A patch of exposed leucines and methionines poses a particular chemical problem: such side chains offer little hydrogen bonding, so a partner must recognize them largely by shape while accommodating the polar groups around them. The site considered here, on the ascorbate-specific PTS system EIIA component from Fusobacteriales, was of this kind, and the binder was a nanobody. All structures and binding effects described are predictions from computation, and none was measured.

Target sequence: MLEKILEGNIQIMDSVSDWKESIRITGKPLLEKNIITENYIKAMIESIEKIGFYVILRENLAMPHARPEDGTLGTGVSLLKLNEPVYYGDSKVQLIFVLATKDANSHLETLMQLMELFQDDESIEKLINSKDYDEILEIIKKY

Starting nanobody: QVQLQESGGGLVQPGGSLRLSCAASGTNVRKNNLGWYRQAPGKERELVASILPFDFTYYAESVEGRFTISRDNVKNTLYLQMNSLKPEDTAMYYCRDIRSGSWGQGTQVTVSS

Structure prediction before any mutation:
């Protein structure tokens, strides 16, 4: 269930300064819970700087991630919802999901649940327009 | 309704290769979670490989590096390229649309000298 893995890892903010800050902020709950290391955050940013904004999966949504060897200590997902978009290059992003996996085999169910959410246009629109934590929870409970 | 038809199985020597195909209808291979499962005699079906939207892939540890899952969105077809086949890969191979839970009828792969 996405609700369980996202518990305590959802943040709502008006705006952030740039895409790098959006990743640091989104990763912070996972860092505080010892699910990732500082190097994992660094690796996500460096990958984007080197390769580009491949992390944009659809309009308004990015999912930064790196490899487990870059610094995952467990499995987790965190969400930052922005009221005002941040730009990843020329693309507006209001939903940032940071994904950390301990290994690929143990997290297929979580990836499937995320992909179902990411493909549901109605749910994504509702997330973007959500006013508070409870509204976001109601949406992710469907998955 | 979802319909899945596997093909490409057969008898092959150890170290050989086969490519399995799964023609799909009633589901969209680009947008849905589809996968290949296998069932050896006397065992339960196990997930071998899956492909998710946005080109995320999963492989069972026993086949990683040897098997490659792919899809052709125009033909609405899922593929499994199996290289360096071993006797322990012998099984009935099934295509599955994970969202709907639908299964194909299977195609037999036998790896024997």

Residues are numbered sequentially along each chain, without an antibody numbering scheme. The target presented L108, L111, M112 and M115 on a helical surface, with L57, M63 and H65 in neighboring loops. The nanobody approached mainly through CDR2, using L52, P53, F54, F56 and Y58, while its N33 in CDR1 and I98 in CDR3 touched target M112. Each mutant was compared with the parent sequence, meaning the best design up to that point.

With F54->Y in CDR2, predicted binding was essentially unchanged. Both rings lay against target L57, M115, F118 and Q119, suggesting that the added hydroxyl was tolerated but contributed little. The parent kept F54.

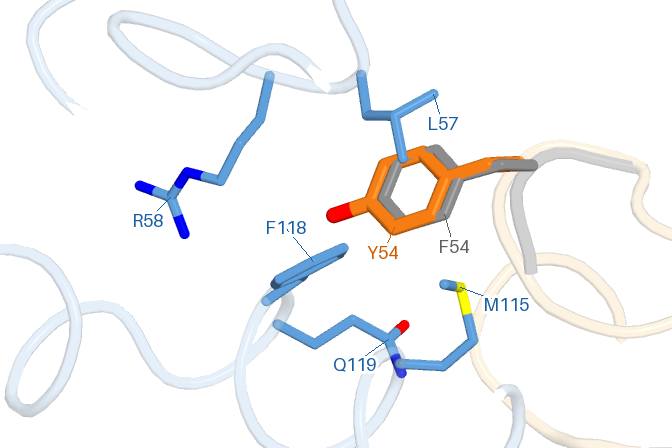
F54->Y beside target L57, M115, F118 and Q119, with the old side chain gray, the new one orange and target residues blue. In every panel, a dashed line is a polar contact in that particular model; the text goes by what most predictions agree on, which may be fewer bonds.

The mutant N33->P/Y58->M improved predicted binding and became the parent. Proline retained the contact with target M112, while the flexible methionine kept A104 and exchanged N105 and L108 for L111. Binder F56 also reached target L99 and L111, and framework L47 met target N105, although the backbone hydrogen bond from binder K31 to target Q119 disappeared. Better nonpolar packing may have outweighed that loss, but neither substitution could be credited alone.

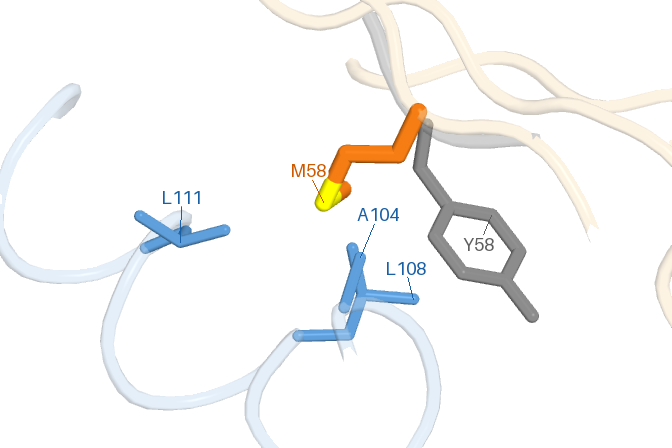
Y58->M near target A104, L108 and L111, with the old binder superimposed on the new pose.

F56->S in CDR2 sharply reduced predicted binding. The phenyl ring had covered target M63, H65, L99, L111 and M115, and with serine no reliable pose emerged. A small polar side chain presumably could not fill this largely hydrophobic space.

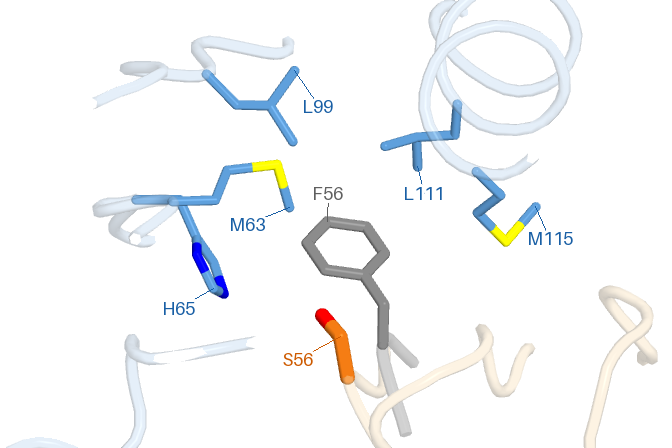
F56->S beside target M63, H65, L99, L111 and M115.

After F54->N, computed binding fell steeply, and the complex could not be modelled with confidence. Asparagine lacks the broad face that phenylalanine had laid against target L57, M115, F118 and Q119. Since tyrosine had been accepted, the ring was probably the important feature.

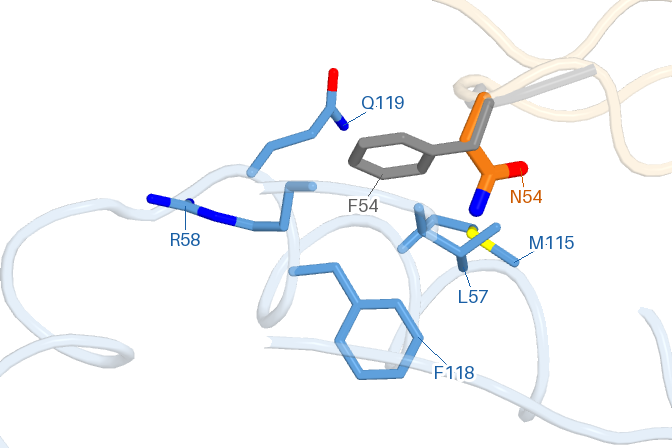
F54->N superimposed on the parent's pose, near target L57, M115, F118 and Q119.

For F56->M/M58->Y, computed binding went down. Binder M56 held target M63 and M115 but lost H65, L99 and L111, and the restored tyrosine reached only A104. Contacts from binder L52 to target L108 and from binder I98 to target M112 also lapsed. Either substitution could have loosened the interface, and neither was kept.

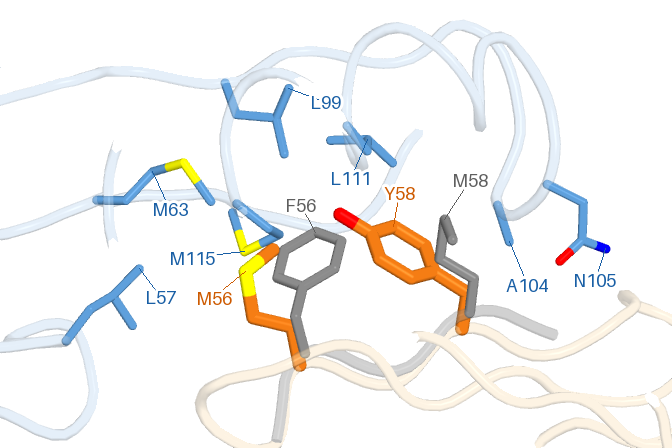
F56->M/M58->Y among target M63, L99, A104, L111 and M115.

P53->A in CDR2 improved predicted binding and was carried forward. Alanine still touched target M115 but no longer Q119, and binder F56 lost target L111, so the contacts did not explain the gain. Removing the proline ring may have let the loop settle more comfortably.

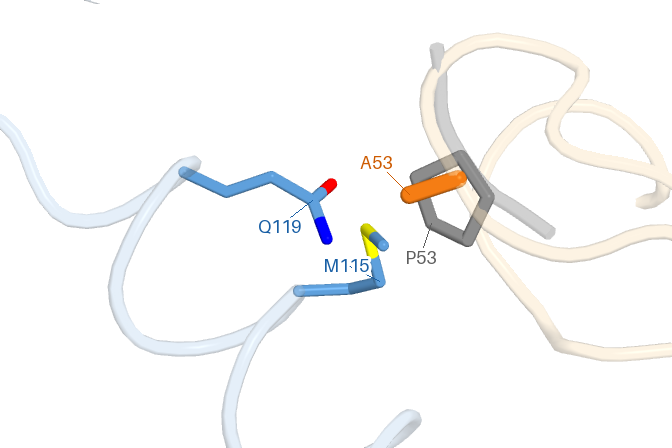
P53->A beside target M115 and Q119.

With I98->L in CDR3, computed binding went up, and this mutant became the parent. Both isomers packed against target L108 and M112, and the only contact change was that binder L52 left target L108. Leucine branches one carbon farther from the backbone, which may have suited the same surface better.

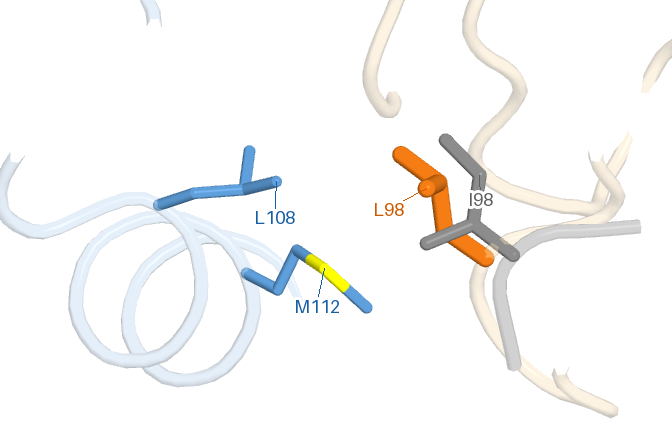
I98->L beside target L108 and M112.

The CDR2 pair F56->W/Y59->M reduced predicted binding. Tryptophan met the same target residues as phenylalanine, M63, H65, L99 and M115, so its extra bulk found no new partner. At binder position 59, a backbone-to-backbone hydrogen bond with target A104 gave way to a glancing contact. Because that bond did not involve the side chain, its loss suggested a local shift, which either substitution might have caused.

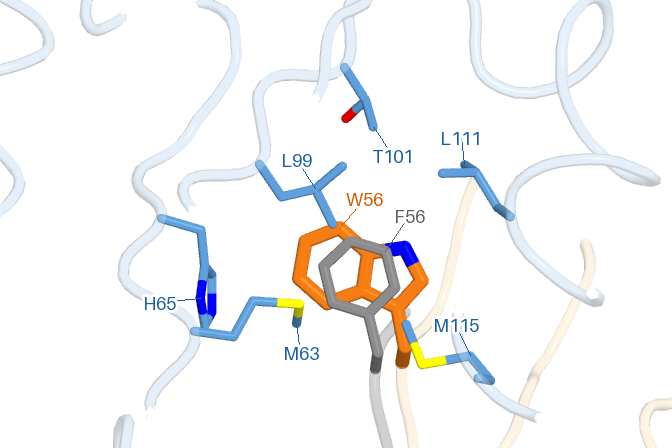
F56->W among target M63, H65, L99, T101, L111 and M115.

L52->F in CDR2 left predicted binding about the same. The ring kept target L111 and M115 but lost M112. Binder F54 gained target R58 and binder F56 regained target L111, whereas binder M58 and L98 lost contacts and binder E61 approached the like-charged target E69. Gains and losses apparently balanced, and L52 stayed.

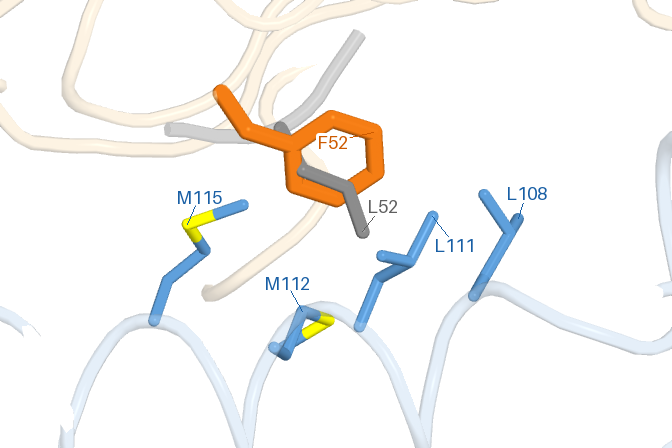
L52->F beside target L108, L111, M112 and M115.

For K31->Q/N32->K/F54->Y, predicted binding was improved, and all three substitutions entered the parent sequence. In CDR1, Q31 grazed target Q119 where lysine had made no stable contact, and position 32 had no steady partner before or after. Binder Y54 kept target L57, F118 and Q119 but lost M115, while binder L52 lost target M112. These contacts gave no clear reason for the gain. F54->Y alone had been neutral in an earlier parent, which hinted at a role for CDR1 or for the combination.

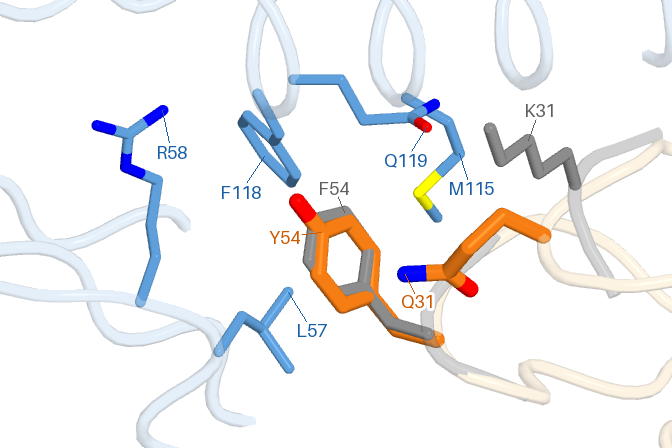
F54->Y and K31->Q near target L57, M115, F118 and Q119.

R99->P in CDR3 greatly reduced predicted binding. The arginine had formed salt bridges with target E109 and E116 while packing against M112. Proline, which has no charge and restricts the backbone, only brushed target L57 in a different pose. The arginine had probably helped to fix the nanobody's orientation.

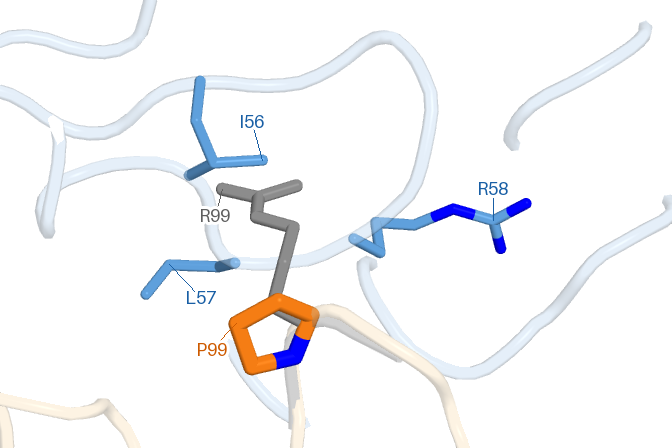
R99->P near target I56, L57 and R58, with the old binder superimposed on the new pose.

With L52->I, computed binding went down. Isoleucine still touched target L111 and M115; elsewhere, binder Y54 gained target M115 and binder M58 lost target T101. This exchange hardly accounted for the decline. Since leucine and phenylalanine were both accepted, branching next to the backbone may have been the drawback.

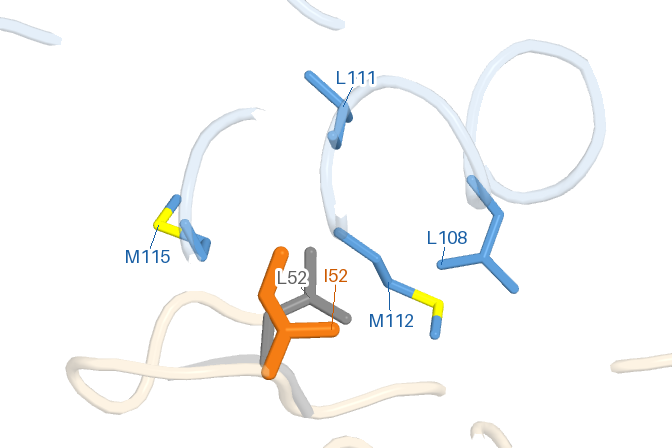
L52->I beside target L108, L111, M112 and M115.

L98->G caused a large drop in computed binding and left no dependable pose. Glycine removed the side chain that had covered target L108 and M112, and probably made CDR3 more flexible as well.

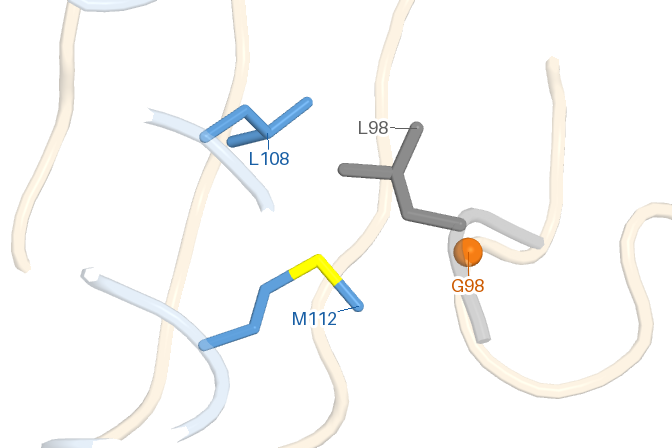
L98->G superimposed on the parent's pose, near target L108 and M112.

The mutant P33->T/L52->F/F56->L reduced predicted binding. Threonine preserved the contact with target M112, binder F52 spread across target L108, L111, M112 and M115, and binder L47 gained target L108. Binder L56, however, kept target M63, H65 and L99 while losing T101 and M115. As L52->F had earlier been neutral, the smaller residue at 56 or the loss of proline was the likelier cause.

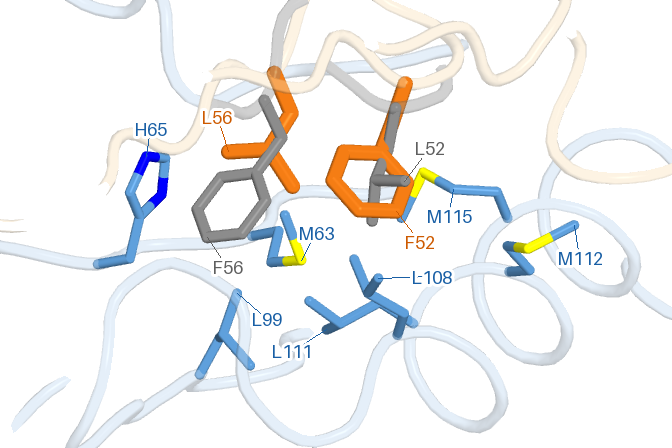
F56->L and L52->F among target M63, H65, L99, L108, L111, M112 and M115.

Under F56->M/M58->V/L98->F, predicted binding was strongly reduced. The nanobody adopted another pose, in which its M56 retained only target H65 and L99, its V58 lay on target L111 and M112, and its F98 met target M115 instead of L108 and M112. With three packing residues altered together, the cause could not be assigned.

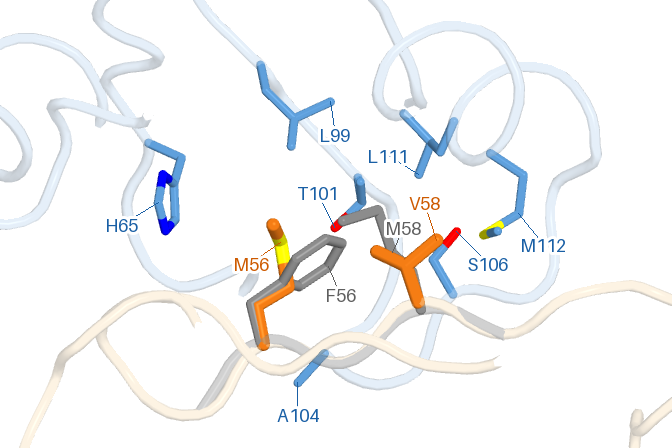
F56->M and M58->V near target H65, L99, A104, L111 and M112, with the old binder superimposed on the new pose.

L52->G sent computed binding far down, and no convincing complex was obtained. Leucine had rested on target L111 and M115, in the middle of the hydrophobic patch, where glycine would be expected to leave a gap.

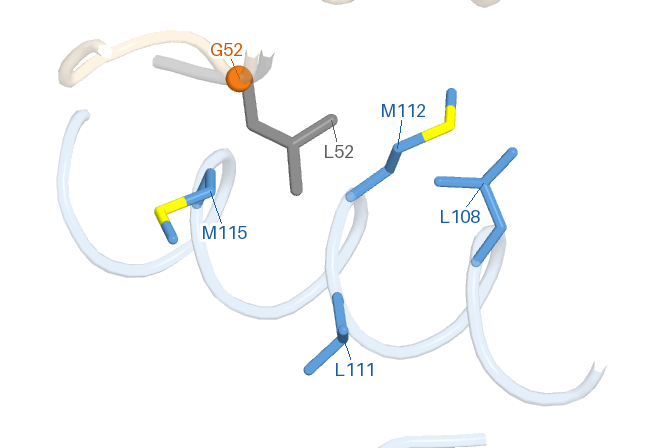
L52->G superimposed on the parent's pose, near target L108, L111, M112 and M115.

With L98->F alone, predicted binding was greatly reduced. The pose changed, and phenylalanine left target L108 and M112 to pack on M115 and form a backbone hydrogen bond with Q119. The ring was probably too bulky for the space leucine had occupied. This substitution could by itself have accounted for the decline of the triple mutant that contained it.

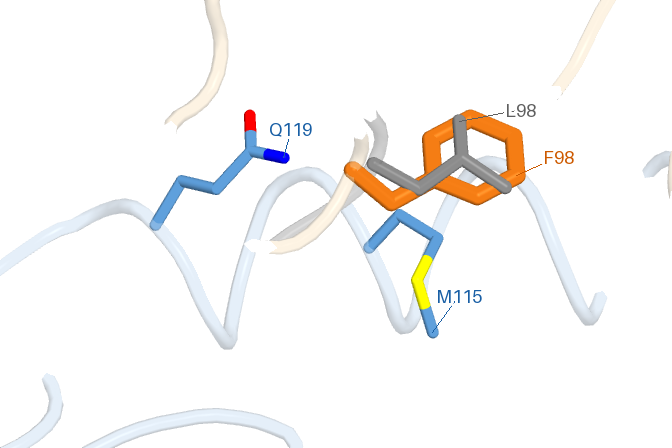
L98->F near target M115 and Q119, with the old binder superimposed on the new pose.

For Q31->D/Y54->F/L98->P, computed binding dropped markedly. In an altered pose, binder D31 moved from target Q119 to I51, binder F54 lay against the target's I51, Y54, H65, A66 and R67, and binder P98 touched target L57. Phenylalanine had served well at 54 before, so the loss of L98 was a plausible cause, though the new charge at 31 could not be excluded.

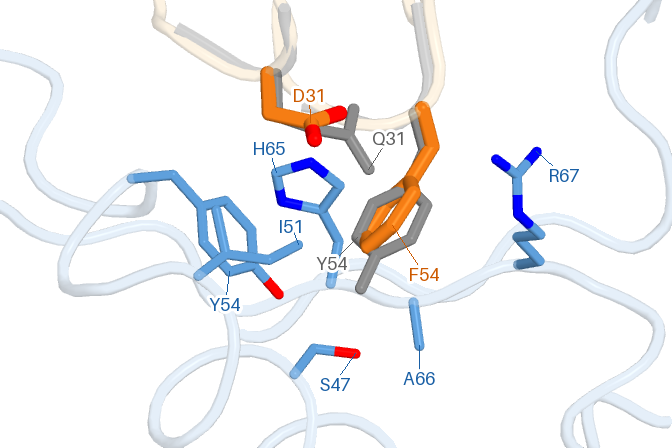
Y54->F and Q31->D near target I51, Y54, H65, A66 and R67, with the old binder superimposed on the new pose.

The best design overall carried K31->Q/N32->K/N33->P/P53->A/F54->Y/Y58->M/I98->L. Its predicted binding was greatly improved over the starting nanobody, and its interface was modelled with confidence.

Final nanobody: QVQLQESGGGLVQPGGSLRLSCAASGTNVRQKPLGWYRQAPGKERELVASILAYDFTMYAESVEGRFTISRDNVKNTLYLQMNSLKPEDTAMYYCRDLRSGSWGQGTQVTVSS

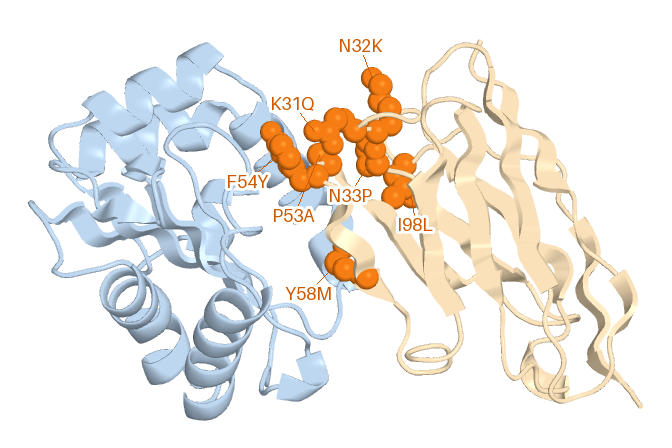
The whole final complex, with the target pale blue, the binder pale orange and side chains that differ from the start as orange spheres.

For this target, the predictions favored closely fitted hydrophobic side chains supported by a positive charge. In CDR2, they favored phenylalanine or tyrosine at 54 against target L57, F118 and Q119, and phenylalanine at 56 against target M63, H65, L99, T101 and M115. Binder position 52 accepted leucine or phenylalanine over target L111 and M115, and alanine was preferred to proline at 53. Binder P33 and M58 were favored as a pair, on target M112 and on target T101, A104 and L111, respectively. In CDR3, the preferred residues were leucine at 98, covering target L108 and M112, and arginine at 99, pairing with target E109 and E116.

The predictions disfavored small polar residues at binder positions 54 and 56, glycine or isoleucine at 52, glycine or phenylalanine at 98, and proline in place of R99. Methionine, leucine and tryptophan at 56 appeared only in combinations, all with reduced computed binding. Across the site, the fit of a side chain appeared to matter more than added bulk or additional contacts.